# Mutating a nanobody against a cupin barrel protein

The target was a Cupin 2 conserved barrel domain-containing protein from Actinomycetota, and the binder was a nanobody (VHH).

Target sequence: MADLASLIEIQQESTVSRVVMREDGLRVVLFGFDKDQALSEHTAAMPVTIQVLEGKLRVGGEGREVELVPGGVVYLSARLPHTVYAVEPSKMLLSMFDNRG

Starting nanobody sequence: EVQLLESGGGEVQPGGSLRLSCAASGFTSGIIFMSWYRQAPGKQREWVSTILSAGGTVYAESVKGRFTISRDNAKNTLYLQMSSLRAEDTAVYYCAAFVLVPPSPGSPPQAIKAYWGQGTLVTVKP

Predicted complex (target, then binder):
């Protein structure tokens, strides 16, 4: 049986993503980051969770930063500015809980 | 086949407590996470809480500190312990399971599928 991490492959010097679920009020996206890849500061209109499947990510927001390893999870409320940085090649699951429909 | 059956809803006074249960059957592997959602009359369904297969938990800001999600793997049952209930918590509460679905012939590539229960009503009296 394939696991969730197997649905995306890390590409050299790049960030790649794949939508793996889109349903009424919820979107789930897989990301693959090579080492040192990042998502610059941005916001989402909806609450999100970030879960690390492989590797190590730094997730920053509001002057704070958390380091996540496999099994780690962080919740970011709607419109909270945040960054994501890959300390090593990493796979991330982003869940977006769109309460607006 | 995956089936989800919620129970434990009812009527409660403000500040009261309830424990919701979601009995799951028919799923074994490929489960990524399970969640509680709720829908108040006239409003869109909103996310309440998620528990990851590895045990990590996350909560919507509106319920953090008051609700606790947990899972009993031996009984295949998801729980939501609700305390300090408020009128705005009145809603139908839905259990959801998110499962990795392997590809099949003639189907879209492997993806996550959501399974939903029928819901259980929680009413917090004014």
């Amino acid at each position: 049986m394939a696991d969730l991490a197997s649905l995306i492959e890390i590409q050299q010097e790049s960030t790649v993503s794949r939508v793996v679920m889109r349903e009424d009020g919820l979107r789930v996206v897989l990301f693959g980051f090579d080492k040192d890849q990042a998502l610059s500061e941005h916001t989402a209109a909806m609450p999100v969770t970030i879960q690390v499947l492989e590797g190590k990510l730094r997730v920053g927001g509001e002057g704070r930063e958390v380091e996540l390893v496999p099994g780690g999870v962080v919740y970011l409320s709607a419109r909270l500015p945040h960054t994501v940085y890959a300390v090593e090649p990493s796979k991330m699951l982003l869940s977006m809980f769109d309460n607006r429909g | 086949e995956v089936q989800l059956l919620e129970s434990g809803g009812g009527e409660v006074q403000p500040g009261g407590s309830l424990r919701l249960s979601c009995a799951a059957s028919g799923f074994t592997s490929g489960i990524i996470f399970m969640s509680w959602y709720r829908q108040a009359p006239g409003k869109q369904r909103e996310w309440v809480s998620t528990i990851l297969s590895a045990g990590g938990t996350v909560y919507a800001e509106s319920v953090k500190g008051r609700f606790t999600i947990s899972r009993d793997n031996a009984k295949n049952t998801l729980y939501l312990q609700m305390s300090s209930l408020r009128a705005e918590d009145t809603a139908v509460y839905y259990c959801a399971a998110f499962v990795l679905v392997p590809p099949s012939p003639g189907s879209p590539p492997q993806a996550i599928k959501a399974y939903w229960g029928q819901g259980t009503l929680v009413t917090v009296k004014p």

The site was a largely hydrophobic surface formed by target strand residues, including Val20, Met21, Leu26, Val28, Val73, Tyr75 and Phe97, together with Leu4 and Leu7 of a helix. The nanobody met it with its binding loops (CDR1, CDR2 and CDR3) and with framework residues such as Arg45 and Trp47. Numbering runs sequentially along each chain and follows no antibody scheme.

All complexes were modeled, and the binding outcomes were predicted from them rather than measured. Each step mutated the parent sequence, meaning the best design up to that point.

## Pro109 to Gln

The Pro109 to Gln variant, built from the starting sequence, was predicted to bind neither more strongly nor more weakly. At this CDR3 position, proline only grazed target Arg18, and glutamine did the same despite its capacity for hydrogen bonding. The parent sequence was unchanged.

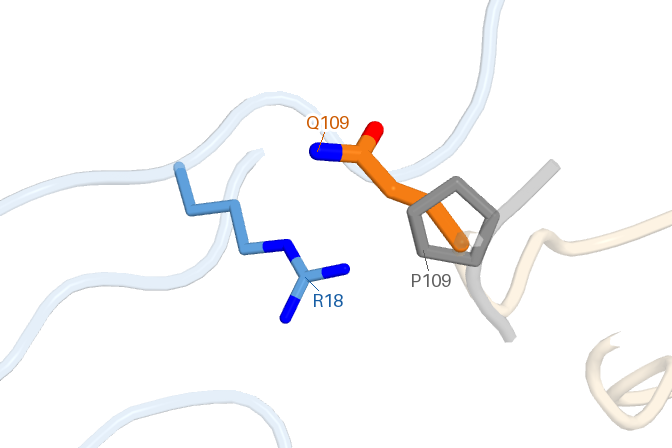
Pro109 to Gln near target Arg18, with the old side chain in gray, the new one in orange and the target in blue. These views use one predicted model apiece and draw its polar contacts as dashes; the discussion ignores those that don't recur across predictions.

## Ile32 to Leu, Ile112 to Tyr and Ala114 to Ser

Following Ile32 to Leu in CDR1, with Ile112 to Tyr and Ala114 to Ser in CDR3, predicted binding was about as strong as before. Ile112 had rested against target Leu4, Val20, Met21 and Val28, with a backbone hydrogen bond to Val20. Tyrosine kept Met21 and instead hydrogen-bonded to target Glu23 and the Arg22 backbone. Leu32 loosened the contact with target Leu4, and residue 114 remained marginal. Polar gains may have offset hydrophobic losses. None of the mutations was kept.

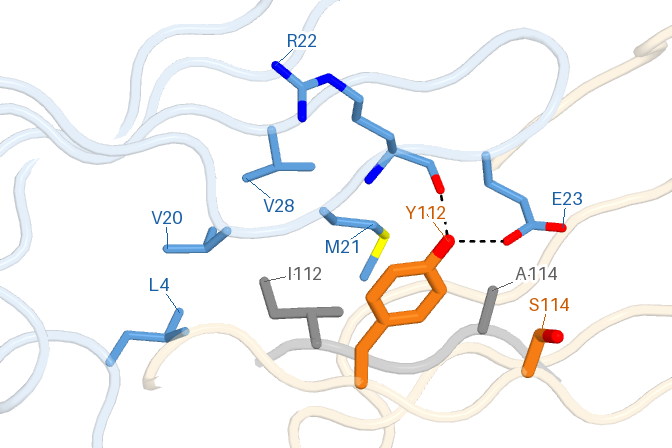
Ile112 to Tyr and Ala114 to Ser beside target Leu4, Val20 through Glu23, and Val28.

## Ala54 to Thr, Val99 to Ala and Pro109 to Gln

When introduced together, Ala54 to Thr, Val99 to Ala and Pro109 to Gln improved predicted binding, and all were carried forward. Gln109 now hydrogen-bonded to target Arg18, Thr54 in CDR2 brushed target Gly71, and residue 99 in CDR3 remained out of contact. Binder Tyr37 and Trp116 gained packing against target Leu26, and the Ala114 backbone bonded to target Glu23, although CDR3 lost packing against target Asp3 and Val28. Since Gln109 alone had been neutral, the gain apparently required at least one of its companions.

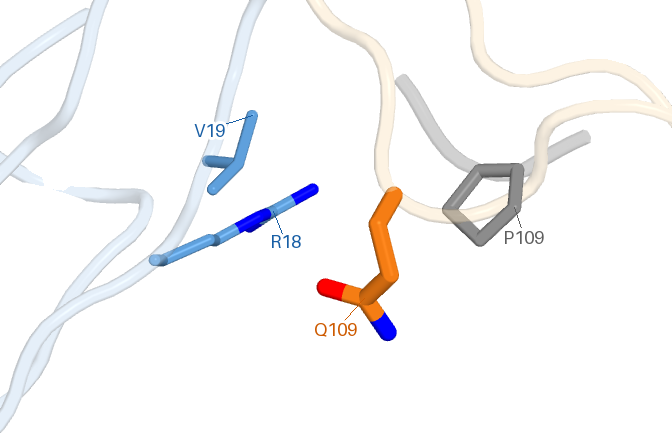
Pro109 to Gln near target Arg18 and Val19, with the old binder laid onto the new pose.

## Pro108 to Asp and Gln110 to Ile

Against a variant carrying Pro108 to Asp and Gln110 to Ile, the parent sequence remained the better predicted binder. Both original CDR3 residues had been peripheral, Pro108 near target Arg18 and Gln110 near target Val20, Met21 and Glu23. The variant could not be placed reliably, and those light contacts did not explain the loss.

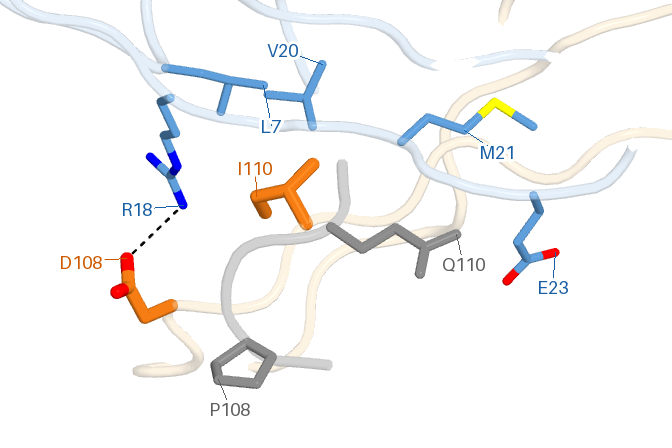
Gln110 to Ile and Pro108 to Asp, with target Leu7, Arg18, Val20, Met21 and Glu23.

## Thr50 to Trp

The Thr50 to Trp variant was predicted to be a weaker binder than its parent and was set aside. The small CDR2 threonine had lain just within reach of target Phe97, whereas tryptophan left the binding arrangement uncertain. Its indole ring may have needed more room than the position offered.

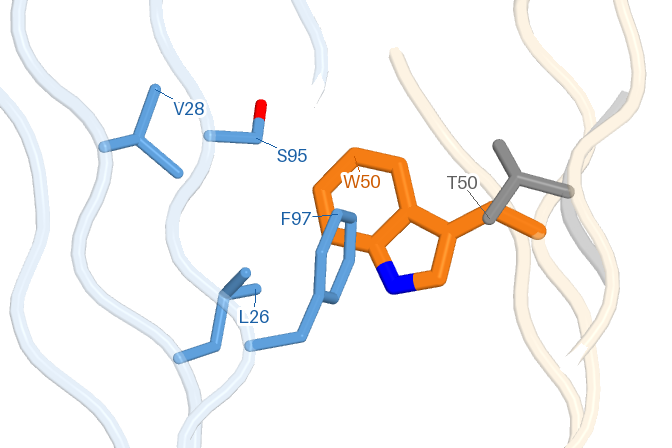
Thr50 to Trp facing target Leu26, Val28, Ser95 and Phe97.

## Ile32 to Thr, Phe98 to Pro and Pro108 to Met

Following Ile32 to Thr, Phe98 to Pro and Pro108 to Met, the nanobody was expected to bind far more weakly, so the parent stood. Ile32 had contacted target Leu4, Phe98 in CDR3 had covered target Met21 and Leu26, and Pro108 had skimmed target Arg18. No dependable complex emerged. Threonine offers less nonpolar surface and proline constrains the backbone, so either could have contributed, but the three effects were not separated.

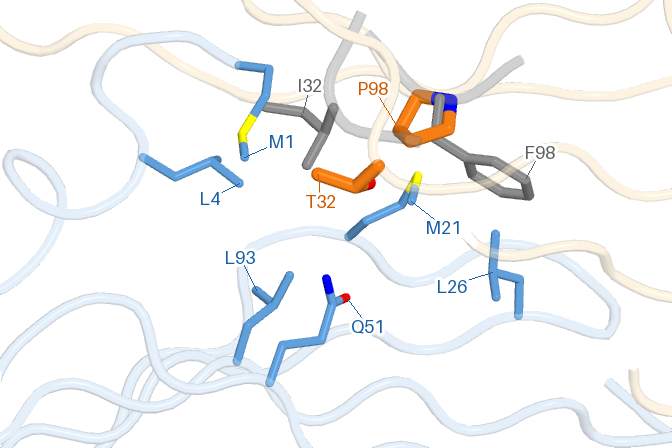
Ile32 to Thr and Phe98 to Pro among target residues including Leu4, Met21, Leu26 and Leu93.

## Ile32 to Trp and Lys113 to Tyr

When introduced into the parent sequence, Ile32 to Trp and Lys113 to Tyr greatly impaired predicted binding, and both were dropped. Ile32 had sat against target Leu4, while Lys113 in CDR3 had only slight contact with target Met21 and Glu23. The variant had no well-defined position on the target. Crowding by Trp32 was one plausible cause, though Tyr113 could not be excluded.

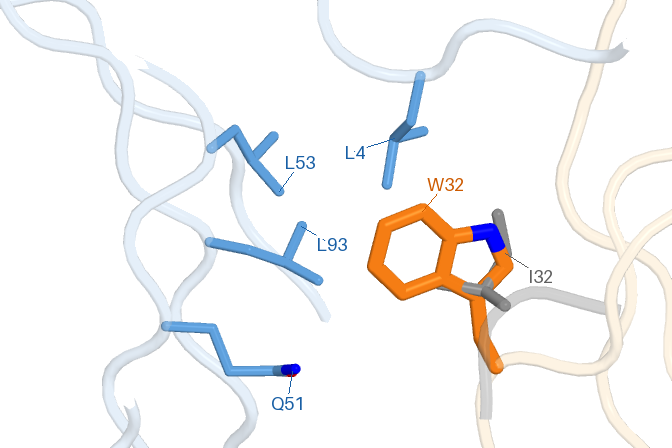
Ile32 to Trp near target Leu4, Gln51, Leu53 and Leu93.

## Gly56 to Leu

With Gly56 to Leu, the parent sequence was outperformed in predicted binding, and the variant replaced it. Glycine, which has no side chain, had scarcely reached target Val73 from CDR2. Leucine lay against both Val73 and Tyr75, probably burying more of this nonpolar patch.

The pose also shifted. Binder Phe33 settled onto target Met21, Leu26 and Val28, while binder Tyr37, Trp47 and Leu52 lost packing against target Leu26, Tyr75 and Val73, respectively. The benefit may therefore have extended beyond the leucine's own contacts.

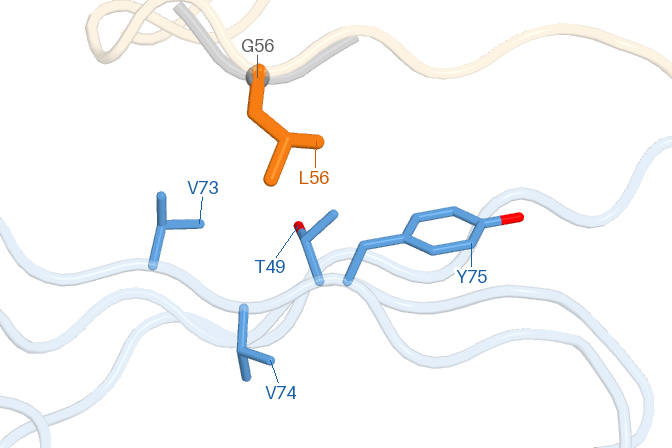
Gly56 to Leu beside target Thr49, Val73, Val74 and Tyr75, with the old binder laid onto the new pose.

## Phe33 to Tyr, Thr50 to Asn and Pro102 to Arg

The variant with Phe33 to Tyr, Thr50 to Asn and Pro102 to Arg was computed to be a much weaker binder and was discarded. Phe33 in CDR1 had engaged target Met21, Leu26 and Val28, Thr50 had leaned on target Phe97, and Pro102 in CDR3 had grazed target Ala2. The new contacts could not be established. Added polarity against a hydrophobic surface was a possible cause, but no single mutation could be blamed.

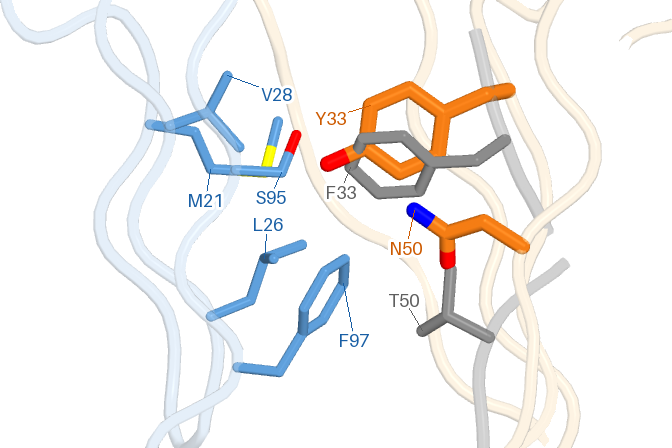
Phe33 to Tyr and Thr50 to Asn, with target Met21, Leu26, Val28, Ser95 and Phe97.

## Phe98 to Trp

Following Phe98 to Trp, predicted binding was far weaker, and the parent was retained. Phenylalanine had fitted against target Met21, Glu23 and Leu26, but tryptophan gave no trustworthy complex. Because both are aromatic, the loss suggested a limit on size or shape at this position.

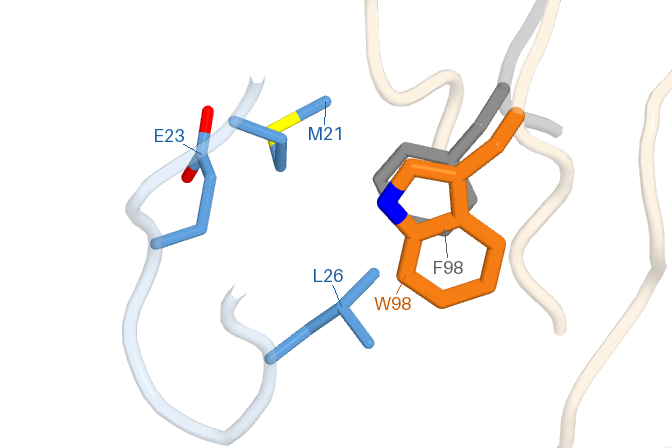
Phe98 to Trp beside target Met21, Glu23 and Leu26.

## Leu100 to Lys

When introduced into CDR3, Leu100 to Lys severely impaired predicted binding and was rejected. Leucine had rested on target Ala2, Asp3 and Leu4, at the start of the helix. With lysine the model found no settled arrangement. Although Asp3 offered an opposite charge, the position appeared to depend more on leucine's branched nonpolar surface.

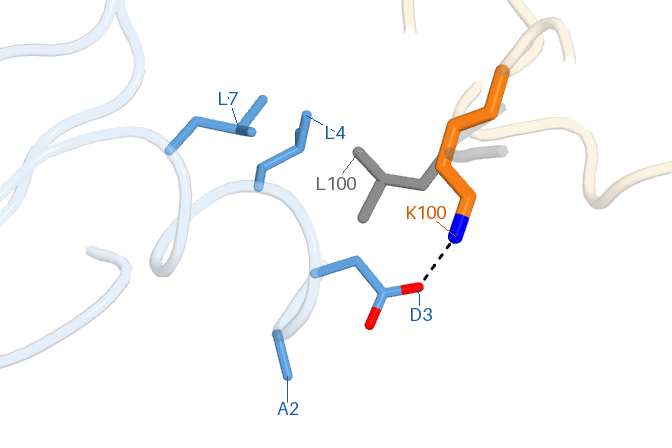
Leu100 to Lys near target Ala2, Asp3, Leu4 and Leu7.

## Phe33 to Tyr and Leu56 to Glu

Compared with a variant carrying Phe33 to Tyr and Leu56 to Glu, the parent sequence remained by far the better predicted binder. Phe33 had covered target Met21, Leu26 and Val28, and Leu56 had covered target Val73 and Tyr75. The variant's placement was unresolved. Burying a hydroxyl or carboxylate without a partner is costly, so either mutation could have contributed.

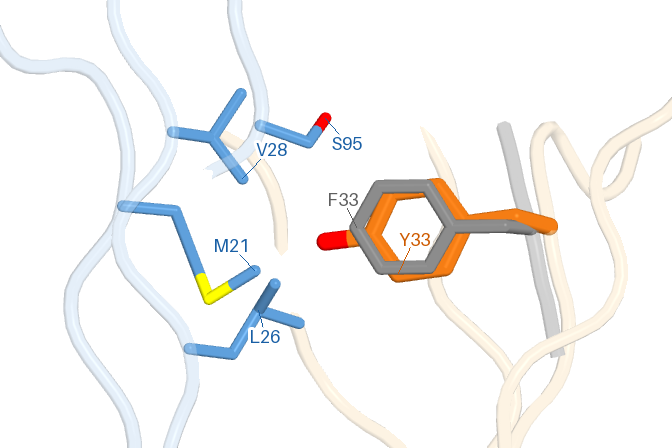
Phe33 to Tyr near target Met21, Leu26, Val28 and Ser95, with the variant laid onto the earlier design's pose.

## Phe33 to Ile

The Phe33 to Ile variant was predicted to be the weaker binder and was not kept. Where phenylalanine had pressed against target Met21, Leu26 and Val28, isoleucine only brushed Val28 and Ser95. The salt bridge from binder Arg45 to target Asp24 also disappeared. Hydrophobicity alone seemed insufficient without the ring's reach and breadth.

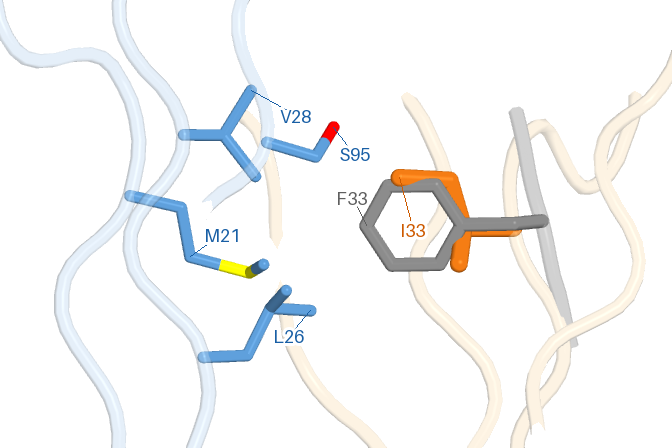
Phe33 to Ile facing target Met21, Leu26, Val28 and Ser95.

## Thr54 to Ala and Ala111 to Val

Following Thr54 to Ala and Ala111 to Val, the nanobody was expected to bind about as strongly as before, and the parent stayed. Shortening residue 54 loosened its contact with target Val73, while binder Leu56 gained contact with target Thr49, perhaps in compensation. Residue 111 in CDR3 made no lasting contact in either form.

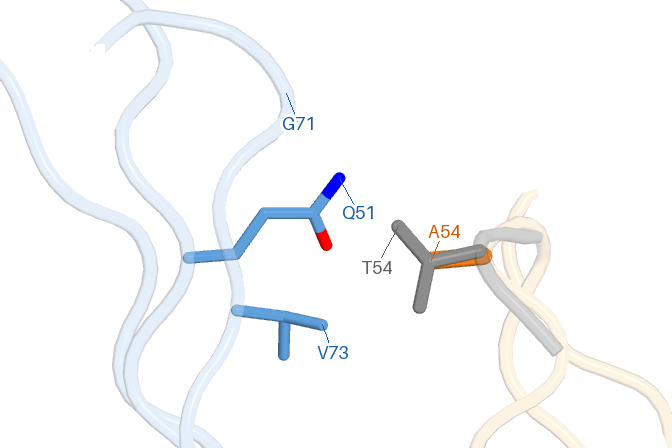
Thr54 to Ala near target Gln51, Gly71 and Val73.

## Phe98 to Val

When introduced alone, Phe98 to Val improved predicted binding and entered the parent sequence. Valine kept the contact with target Met21 but gave up Glu23 and Leu26. Binder Phe33 exchanged target Met21 for Ser95 and Phe97, and the hydrogen bond from binder Tyr37 moved from the backbone of target Asp24 to that of Gly25. A smaller residue may have let its neighbors seat better, consistent with the loss seen for tryptophan. Proline, also small, had been tried only in combination and imposes its own backbone constraints.

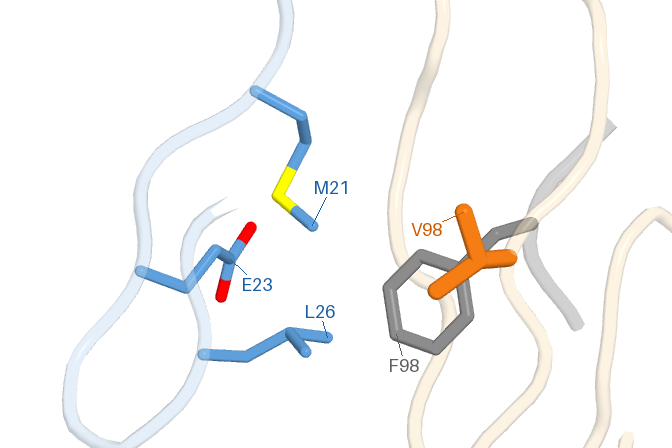
Phe98 to Val beside target Met21, Glu23 and Leu26.

## Thr50 to Phe and Thr54 to Met

Against the Thr50 to Phe and Thr54 to Met variant, the parent sequence remained much the better predicted binder. Phe50 retained target Phe97 and added Thr49, and Met54 retained target Val73. However, binder Phe33 lost target Ser95, and binder Tyr37 lost its hydrogen bond and packing with target Gly25. Extra bulk in CDR2 may have disturbed the fit elsewhere.

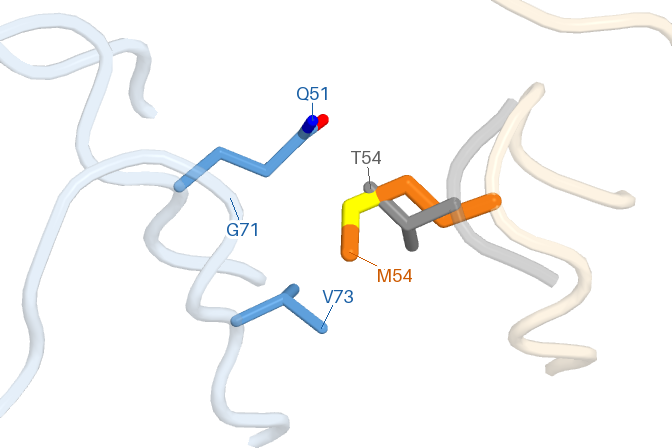
Thr54 to Met near target Gln51, Gly71 and Val73.

## Gly30 to Asn and Pro103 to Ala

The variant with Gly30 to Asn in CDR1 and Pro103 to Ala in CDR3 was predicted to be the stronger binder and became the parent sequence. Neither position held steady contact with the target before or after, and binder Trp116 lost a hydrogen bond to target Glu23. The contacts did not explain the gain, though replacing glycine or proline can alter a loop's preferred shape.

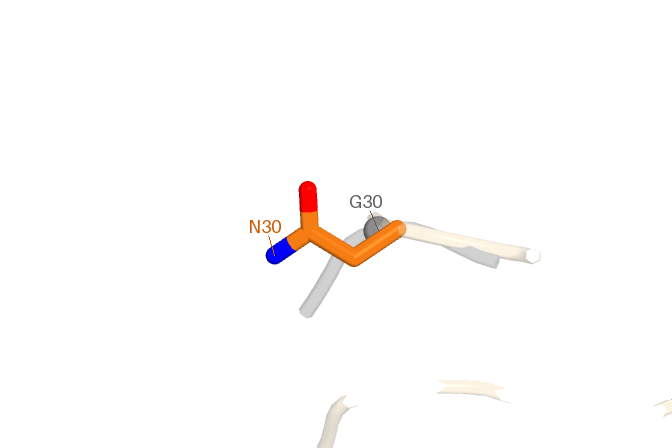
Gly30 to Asn, with no target residue close enough to be drawn.

## Leu52 to Ser, Gln110 to His and Ile112 to Val

Following Leu52 to Ser, Gln110 to His and Ile112 to Val, predicted binding was much weaker, and the mutations were dropped. Ser52 in CDR2 lost leucine's contact with target Val73. Val112 retained target Val20 and Met21 but no longer packed against Leu4 and Leu7. His110 rested on target Ala2, where glutamine had skimmed Asp3 and Leu7, and binder Trp116 regained its bond to target Glu23. The hydrophobic losses probably outweighed these gains.

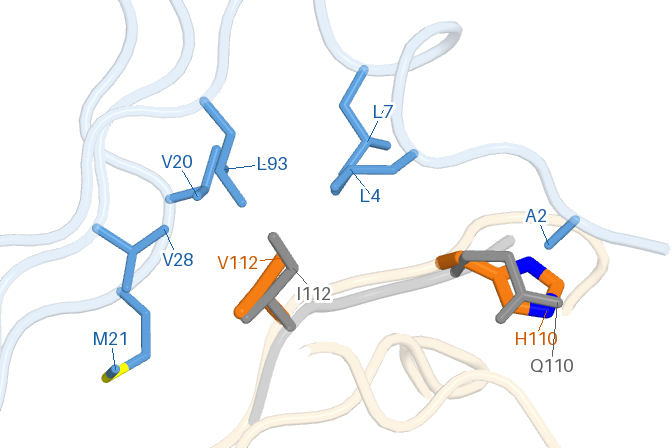
Ile112 to Val and Gln110 to His among target residues including Ala2, Leu4, Leu7, Val20 and Met21.

## Phe33 to Glu

When introduced into the parent sequence, Phe33 to Glu sharply impaired predicted binding and was not adopted. The ring had spanned target Leu26, Val28, Ser95 and Phe97, and without it no reliable complex was obtained. Glutamate probably both removed that packing and brought an uncompensated charge to a mostly nonpolar surface.

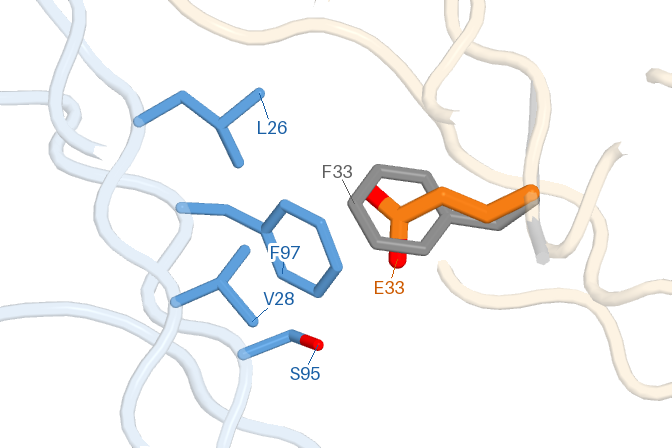
Phe33 to Glu near target Leu26, Val28, Ser95 and Phe97, with the variant laid onto the earlier design's pose.

## The resulting design

The best design carried Gly30 to Asn, Ala54 to Thr, Gly56 to Leu, Phe98 to Val, Val99 to Ala, Pro103 to Ala and Pro109 to Gln. It was predicted to bind far better than the starting nanobody, and its interface was modeled with confidence.

Final sequence: EVQLLESGGGEVQPGGSLRLSCAASGFTSNIIFMSWYRQAPGKQREWVSTILSTGLTVYAESVKGRFTISRDNAKNTLYLQMSSLRAEDTAVYYCAAVALVPASPGSPQQAIKAYWGQGTLVTVKP

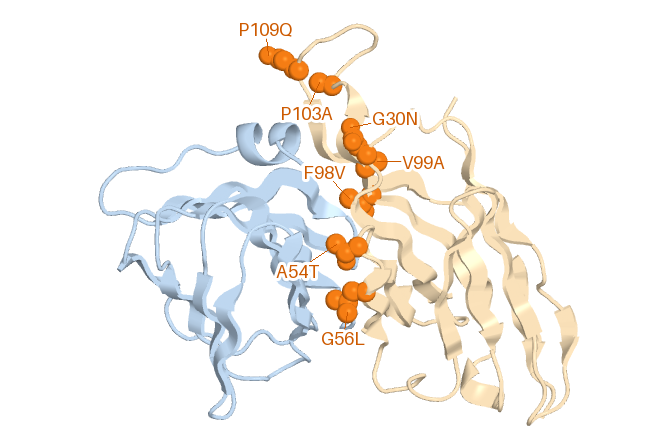
The whole final complex, with the target in pale blue, the binder in pale orange and side chains that differ from the start as orange spheres.

## What the target wants from a binder

The predictions favored hydrophobic coverage by side chains of suitable size. Binder Phe33 lay over target Leu26, Val28 and Phe97, and neither isoleucine nor glutamate matched it. Leucine was preferred to glycine at binder position 56, joining Leu52 and Thr54 around target Val73. At position 98, beside target Met21, compact valine was preferred to either aromatic residue tried.

The favored design also covered the target helix around Leu4 with binder Ile32, Leu100 and Ile112, although Leu32 and Tyr112 were tolerated in one combination. Binder Trp47 and Thr50 met target Phe97, Val58 met target Tyr75, and framework Tyr37 and Arg45 hydrogen-bonded to the target backbone at Gly25 and Asp24.

The predictions disfavored glutamate at binder position 33, lysine at 100 and tryptophan at 50 or 98. Less directly, since these came only in combinations, they argued against tyrosine at 33, polar residues at 52 and 56, and a shorter side chain at 112. Overall, they favored filling nonpolar gaps while avoiding buried charge and excess bulk.